# Reading a minibinder interface on a pyridoxamine 5'-phosphate oxidase domain protein

The target is a pyridoxamine 5'-phosphate oxidase N-terminal domain-containing protein from the Terrabacteria group: MLSWRNFSDLEPDLATLGEEIIERTGMVMLGTLRKDGSPRISPVEVLFSEGQLYLGMMWRSKKALDLLRDPRCTVHSATSNRDGSQGDFKVFGKAVPVSDLEERRRYSEAVYEKIGFKPEEPEFHLFSIDVESAALVEFKNEEMTHRVWKAD

The starting design is a 94-residue minibinder: MKLNKKERKGIRFFIRLFKFMIRDTKPGEEFPEDTKDDLAETSIELIKMLKKILRDNGESEQVNDIIEQARKAKKEIKLKNILNVIDMLEELLS

Folding the sequences together gives this model.
Amino acid sequence: MLSWRNFSDLEPDLATLGEEIIERTGMVMLGTLRKDGSPRISPVEVLFSEGQLYLGMMWRSKKALDLLRDPRCTVHSATSNRDGSQGDFKVFGKAVPVSDLEERRRYSEAVYEKIGFKPEEPEFHLFSIDVESAALVEFKNEEMTHRVWKAD
Amino acid sequence: MKLNKKERKGIRFFIRLFKFMIRDTKPGEEFPEDTKDDLAETSIELIKMLKKILRDNGESEQVNDIIEQARKAKKEIKLKNILNVIDMLEELLS
């Protein structure tokens, strides 16, 4: 399991391209596991900051409760068109709860600067994503290419 | 009412988020249950932000109307009600 920084150090081109795709919308589609094991997909705001891939969630939201029960997740870039020509990036990994108050405060300030909305203590959930695998699909000159990385 | 840069940015964020969540829904269709949950949560957070704008800038009938429309959209999660919230937010920015 690698932090975003550690993943980026090992795969700088893949991490840069993935971040660029995600930042086009600033949103990801997050896959989580319900209590019965069935999948949930939810749009979530993303912040890349201080070497972390952060996901902030509203207090007691179902997706946050899923992750507190079972941290396994998929983070997928938001689809912008039907034919996939904008490319896709996804990460498989685990959501790590952020409980350190100073880290949470810095997140709140950074996301406020980015989007104009500031989560306030204690009423938000914050996770950093540790990466197990990543995949990029891009479409250039009418050709589709794939890049896949997996942690050992 | 004069909105500062951050307030305008926050309003644009909610417009983008609502539009994203409804992007594939046709008139008359029901939202999937997870989408309804997300729309309700977003409406609650929008109301919180709009109330802060009122505290920081003073009362505004326009902003209060948006709060009431957001409450209606949270209570009855239909495409028409979400579109009305979006339209009123866009009008606030114009």
């Amino acid at each position: 399991m690698l932090s975003w920084r550690n993943f980026s150090d090992l795969e700088p081109d893949l991490a840069t391209l993935g971040e660029e795709i995600i930042e086009r919308t600033g949103m990801v589609m997050l896959g989580t596991l319900r209590k019965d094991g069935s999948p949930r997909i939810s749009p979530v705001e993303v912040l890349f900051s201080e070497g972390q891939l952060y996901l902030g969630m509203m207090w007691r939201s179902k997706k946050a409760l899923d992750l507190l029960r079972d941290p396994r997740c998929t983070v997928h870039s938001a689809t912008s068109n039907r034919d996939g020509s904008q490319g896709d990036f996804k990460v498989f990994g685990k959501a790590v709860p952020v409980s350190d108050l100073e880290e949470r405060r810095r997140y709140s300030e950074a996301v406020y600067e980015k989007i104009g909305f500031k989560p306030e203590e204690p009423e938000f959930h914050l996770f950093s994503i540790d990466v197990e695998s990543a995949a990029l699909v891009e479409f250039k000159n009418e050709e589709m290419t794939h890049r896949v990385w997996k942690a050992d | 009412m004069k909105l500062n840069k951050k307030e305008r940015k926050g309003i644009r964020f909610f417009i983008r988020l609502f539009k994203f969540m409804i992007r594939d829904t046709k008139p008359g269709e029901e939202f999937p249950e997870d989408t309804k949950d997300d729309l309700a949560e977003t409406s609650i957070e929008l109301i919180k932000m709009l109330k802060k704008i009122l505290r920081d800038n003073g009362e505004s009938e326009q902003v209060n109307d948006i709060i009431e429309q957001a409450r209606k959209a949270k209570k009855e999660i239909k495409l028409k009600n979400i579109l009305n919230v979006i339209d009123m937010l866009e009008e606030l920015l114009s």

The site combines a nonpolar surface, including target Met27, Met29, Pro43, Met58, Ile115 and Phe117, with a basic patch made of target Arg34, Arg40, Lys62 and Lys63. Helix 1 of the binder lays Phe13, Phe14, Leu17, Phe20 and Met21 against the nonpolar part, while helix 2 offers Asp34, Asp37, Asp38 and Glu41 to the positive charges.

Every structure and effect described here is a computed prediction, and none has been confirmed by experiment. Each mutant is built on and compared with the template, meaning the best design up to that point.

## The basic patch and the polar contacts of helix 1

The Glu41Lys + Lys48Leu mutant is predicted to bind far more weakly than the template, here the starting design. Binder Glu41 normally rests against target Met58 and Ser61 and forms a salt bridge with Lys63, while binder Lys48 pairs with target Glu123. The mutant cannot be placed reliably on the target. Giving up both charge pairs may be the cause, but neither mutation can be blamed alone.

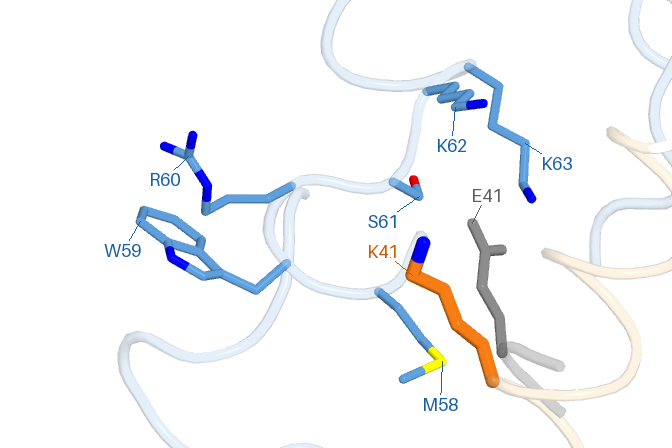
Glu41Lys beside target Met58, Ser61 and Lys63, with the old side chain in gray, the new one in orange and target residues in blue. These views use one predicted model apiece and draw its polar contacts as dashes; the text goes by what most predictions agree on, which may be fewer bonds.

Arg16Gln has essentially no effect on predicted binding. Binder Arg16 donates a hydrogen bond to the backbone of target Thr25, whereas glutamine finds no lasting partner. That bond seems to be worth little, perhaps because water can satisfy the same groups. The template keeps Arg16.

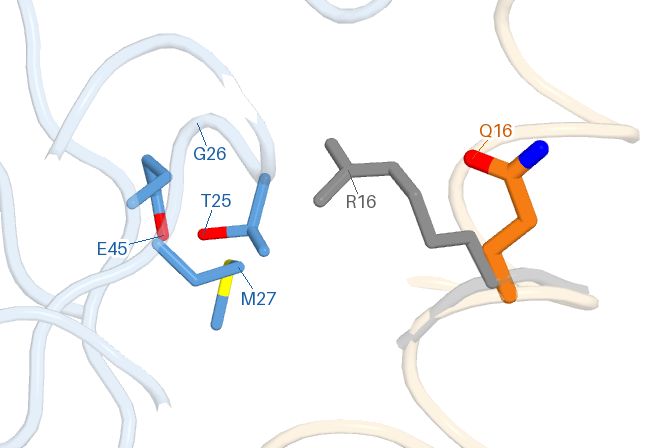
Arg16Gln near target Thr25, Gly26 and Met27.

The Asp38Leu mutant is expected to bind far less strongly. Binder Asp38 forms a salt bridge with target Lys63, and with leucine no dependable binding arrangement emerges. A likely reading is that a nonpolar side chain crowds the lysine without compensating its charge. Asp38 stays.

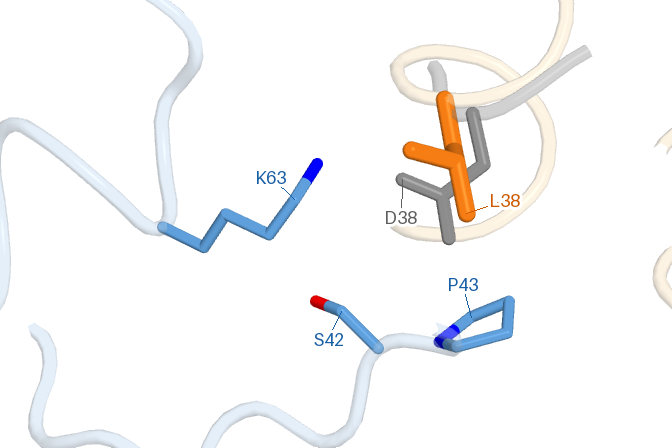
Asp38Leu with target Ser42, Pro43 and Lys63.

Lys6Met brings a gain in predicted affinity. Binder Lys6 lies against target Tyr112 and Glu113 and forms a salt bridge with the latter. Methionine gives up the bridge but still touches both residues, which suggests that nonpolar contact is the useful part here. An exposed salt bridge often barely repays the cost of shedding water. Met6 enters the template.

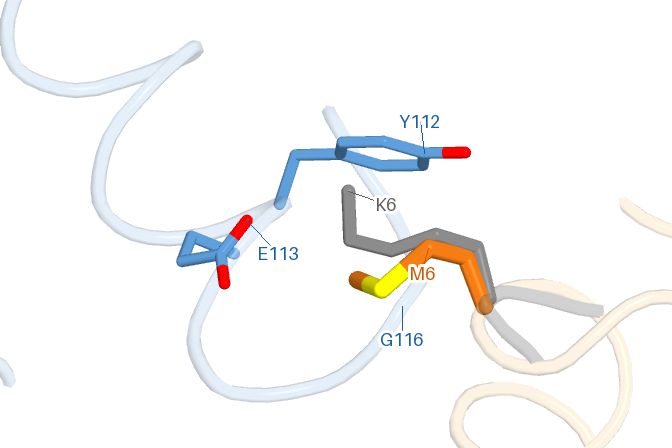
Lys6Met with target Tyr112, Glu113 and Gly116.

## The binder's aromatic rings and the target's arginines

For Phe13Val, the model expects binding to fall sharply. The ring of binder Phe13 sits against target Glu45 and Ile115, and the valine mutant has no trustworthy position on the target. Valine is probably too short to fill this space, and its branching next to the backbone is also poorly suited to a helix. The mutation is dropped.

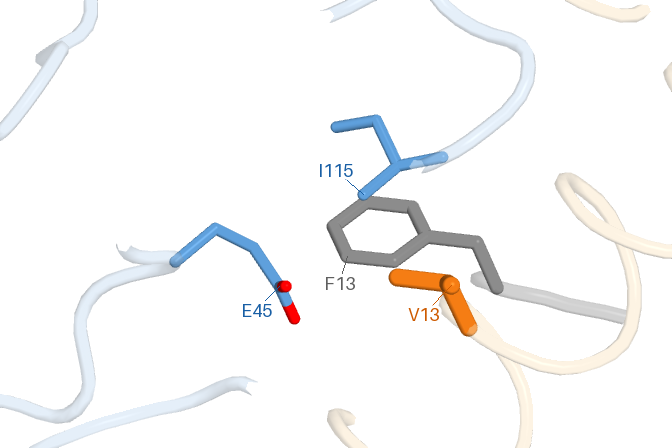
Phe13Val beside target Glu45 and Ile115.

With Phe14Tyr + Asp34Asn, the binder's hold on the target is predicted to loosen greatly. In the template, binder Phe14 contacts target Phe117, and binder Asp34 forms salt bridges with target Arg34 and Arg40. One mutation adds a hydroxyl at a nonpolar contact and the other removes a charge. The resulting complex is too uncertain to show what either new side chain does, and neither is kept.

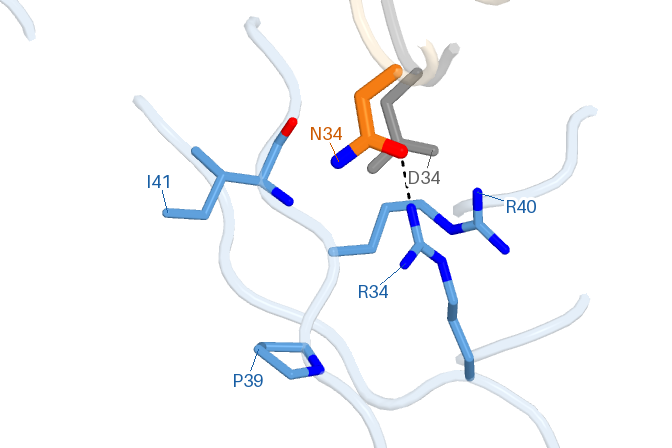
Asp34Asn near target Arg34, Pro39, Arg40 and Ile41.

The Phe13Leu mutant is expected to show much weaker binding than the template. Leucine still reaches target Glu45 and Ile115, as phenylalanine does, so the contact partners alone do not explain the loss. Because leucine is comfortable in a helix, the simplest inference from both aliphatic replacements is that this position needs the size or flat face of a ring. The template is unchanged.

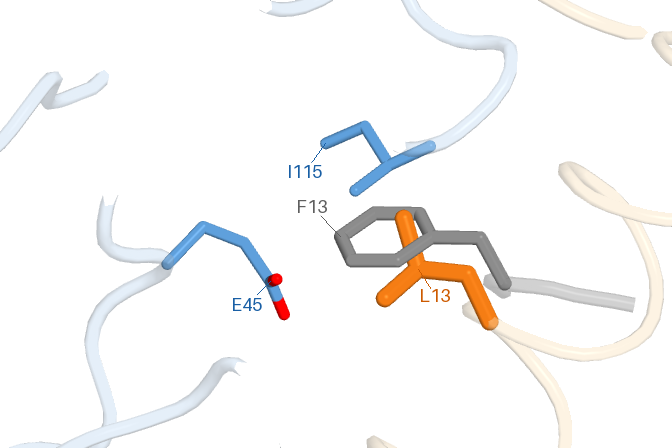
Phe13Leu beside target Glu45 and Ile115.

Asp34Asn on its own weakens predicted binding. The salt bridges to target Arg34 and Arg40 disappear. Asparagine instead leans on target Arg40 and forms hydrogen bonds with Arg40, Ser42 and the backbone of Ile41. These neutral interactions apparently cannot replace a negative charge beside the arginines, so Asp34 stays. The loss is smaller than for Phe14Tyr + Asp34Asn, implying that Tyr14 adds a penalty of its own in that pair.

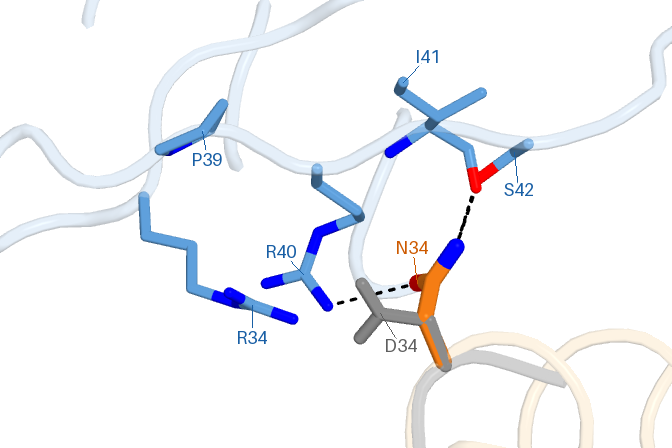
Asp34Asn with target Arg34, Arg40, Ile41 and Ser42.

The Phe13Tyr + Ile44Val mutant is predicted to bind about as strongly as the template. Tyrosine keeps the contact with target Ile115 but loses the one with target Glu45, and valine touches target Met58 as isoleucine does. Elsewhere, binder Phe20 loses contact with target Met27. The result fits a preference for a ring at position 13, although the two mutations could be offsetting each other. The pair is not adopted.

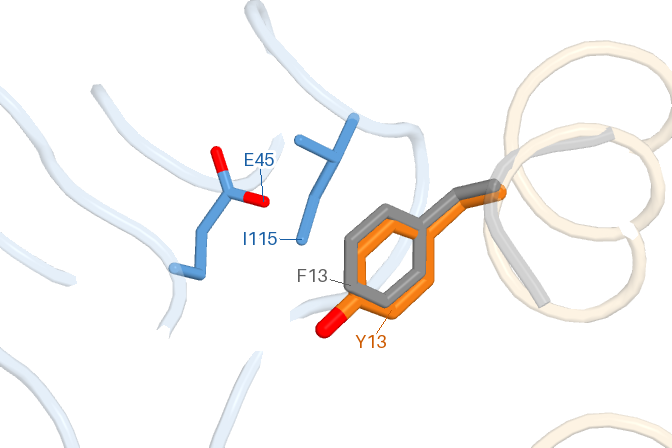
Phe13Tyr beside target Glu45 and Ile115.

## Around target Pro43, Lys62 and Tyr112

Met21Ile gives a predicted gain in affinity. Both side chains rest on target Pro43, and in the mutant binder Asp38 also touches that proline. The shorter, stiffer isoleucine may let the helices settle more closely around it, though the contacts give only modest evidence for this. Ile21 joins Met6 in the template.

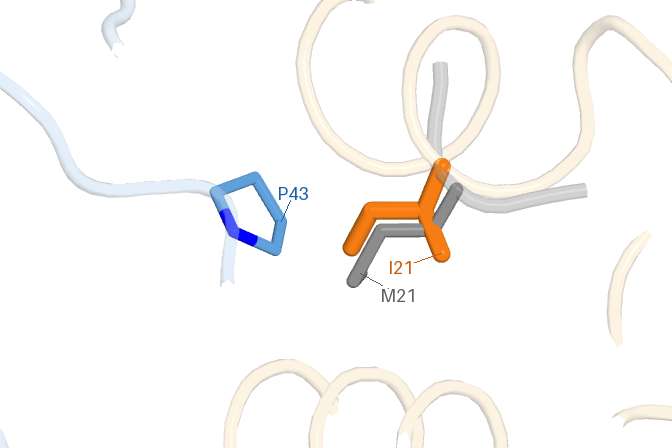
Met21Ile next to target Pro43.

For Glu41Arg, the model expects binding to stay about level. Arginine loses the salt bridge to target Lys63 but lies along target Met58, Arg60 and Ser61. Binder Phe13 gains contact with target Phe117, binder Asp34 settles against target Arg40, and binder Asp37 trades its salt bridge with target Lys62 for a hydrogen bond to that residue's backbone. Meanwhile, binder Leu17 and Ile21 let go of target Met27 and Pro43, respectively.

These shifts seem to cancel, and the template keeps Glu41. Since position 41 can tolerate a positive side chain, charge reversal alone is an incomplete explanation for Glu41Lys + Lys48Leu.

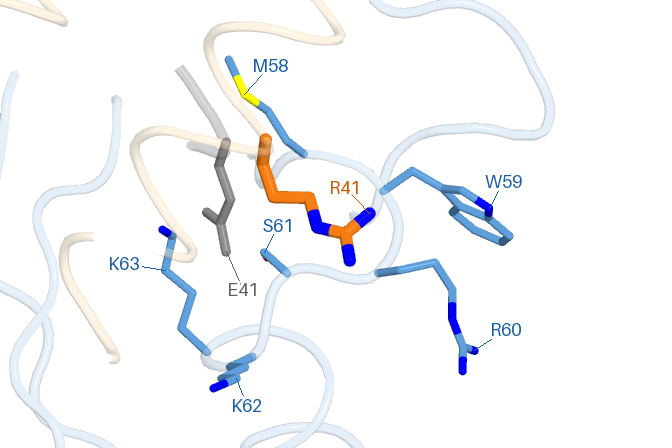
Glu41Arg with target Met58, Arg60, Ser61 and Lys63.

With Met6Leu + Met49Gln, the binder's grip is predicted to loosen. Leu6 touches target Tyr112 but no longer Glu113. Where binder Met49 sits against target Phe117, glutamine only grazes Gly116 and Phe117. Binder Ile21 and Asp38 also lose target Pro43, and binder Ile44 loses target Met58. New contacts link binder Phe13, Glu41 and Lys48 to target Phe117, the Lys62 backbone and Glu123, respectively, but apparently do not make up for the poorer packing. Either mutation could be responsible, and both methionines stay.

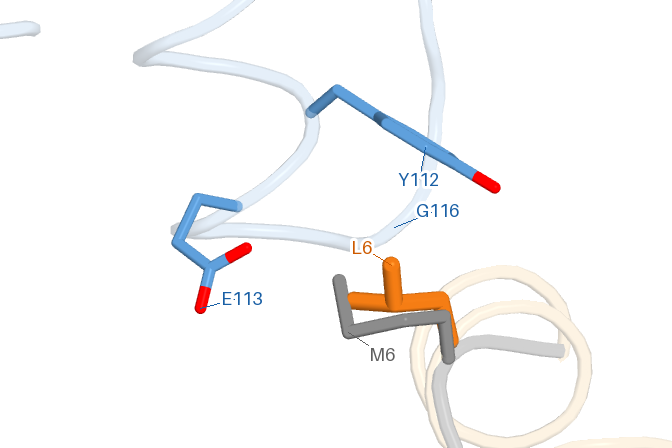
Met6Leu with target Tyr112, Glu113 and Gly116.

The Ile21Met + Asp37Gly mutant is computed to bind far more weakly than the template. The restored methionine only brushes target Pro43, and glycine loses both the packing and the salt bridge that Asp37 makes with target Lys62. Binder Asp38 also leaves target Pro43, and binder Glu41 leaves target Ser61 and Lys63, although binder Phe13 and Lys48 pick up target Phe117 and Glu123. This pair undoes a favorable mutation, removes a charge and puts flexible glycine into a helix. All may contribute, and it is discarded.

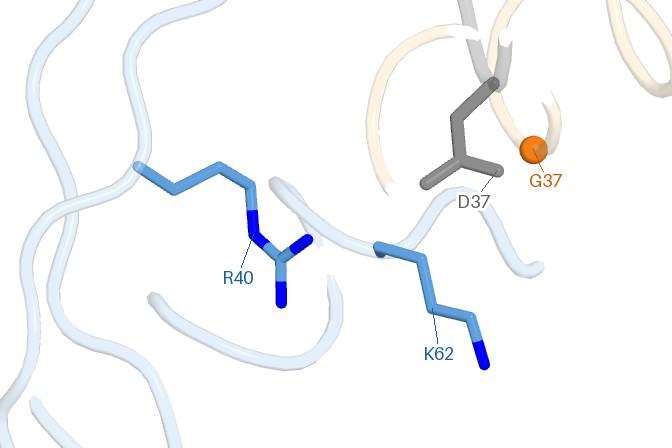
Asp37Gly near target Arg40 and Lys62.

## Target Met58, Phe117 and the periphery

Phe13Tyr + Glu45Gln improves predicted binding. Binder Tyr13 again keeps target Ile115 and loses the target's own Glu45. Binder Gln45 lies on target Met58 and Phe117 just as the glutamate does, and binder Lys48 regains its salt bridge with target Glu123. A neutral amide plausibly costs less than a carboxylate to hold against these nonpolar residues. Neither mutation is tested alone, however, so the gain belongs to the pair, and both enter the template.

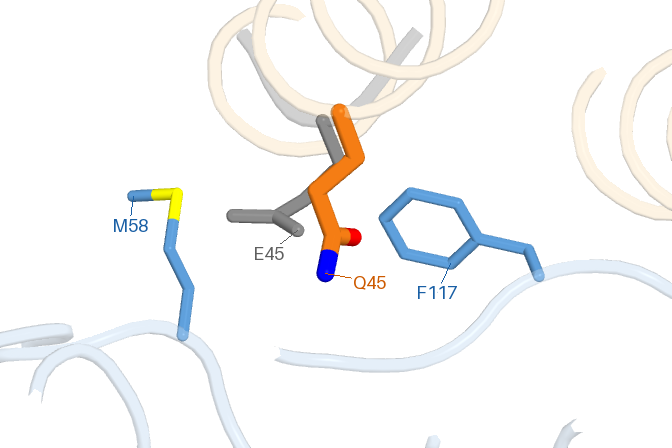
Binder Glu45Gln beside target Met58 and Phe117.

The Met6Tyr + Ile44Gln mutant is expected to bind less strongly. Tyrosine keeps the contacts with target Tyr112 and Glu113 and adds a hydrogen bond to Glu113, while glutamine still touches target Met58. The contacts therefore do not explain the loss. The ring may fit less well than methionine, or position 44 may prefer a nonpolar side chain. Neither mutation is carried forward.

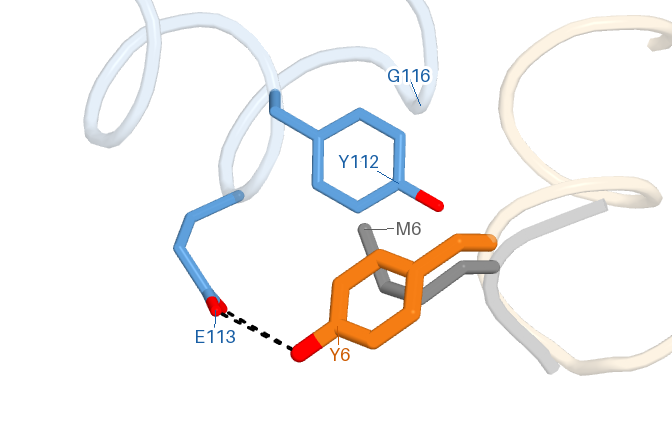
Met6Tyr with target Tyr112, Glu113 and Gly116.

Ser60Asn leaves predicted affinity about where it is. Binder position 60 lies in a loop, where neither serine nor asparagine makes a persistent contact with the target. Exchanging small polar residues there presumably leaves the interface undisturbed, and the template keeps Ser60.

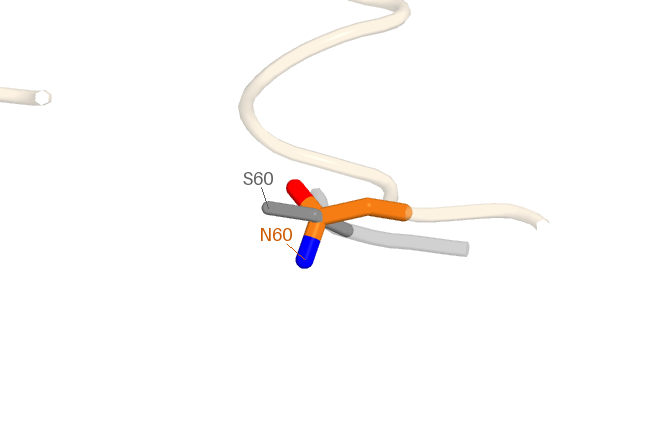
Ser60Asn in the binder, with no target residue near enough to draw.

## The whole interface

The best design overall carries Lys6Met + Phe13Tyr + Met21Ile + Glu45Gln. Its interface is modelled with confidence, and it is predicted to bind far better than the starting design.

Its sequence is: MKLNKMERKGIRYFIRLFKFIIRDTKPGEEFPEDTKDDLAETSIQLIKMLKKILRDNGESEQVNDIIEQARKAKKEIKLKNILNVIDMLEELLS

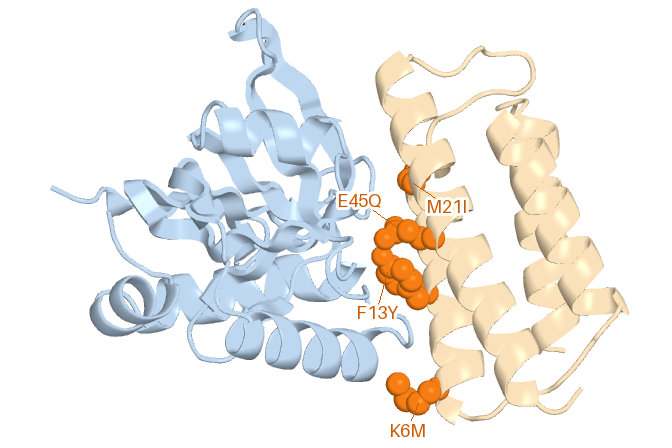
The final complex, with the target in pale blue, the binder in pale orange and side chains that differ from the start as orange spheres.

On helix 1, the predictions favor a largely nonpolar face. Position 13 needs an aromatic ring, phenylalanine or tyrosine, against target Ile115, and Phe14 meets target Phe117. Binder Leu17 and Phe20, neither of them varied, cover the surface formed by target Met27, Met29, Pro43 and Ala78. Methionine is preferred to lysine at position 6, beside target Tyr112. Isoleucine is preferred to methionine at 21, although its direct contact with target Pro43 does not persist in the final complex.

On helix 2, the predictions favor acids facing the basic patch: Asp34 for target Arg34 and Arg40, Asp38 for target Lys63 and, on evidence from a double mutant only, Asp37 for target Lys62. Position 41 accepts glutamate or arginine. Farther along, uncharged Ile44, Gln45 and Met49 appear to suit the surface of target Met58 and Phe117, with binder Lys48 pairing with target Glu123.

The clearest things to avoid, by these predictions, are smaller aliphatic residues at binder position 13 and loss of the acid at 34 or 38. Tyrosine at 14 and glycine at 37 are also suspect. An added hydrogen bond is not enough reason to accept a mutation, since the predictions seem to favor matched charges at the basic patch and close packing on the nonpolar surface beside it.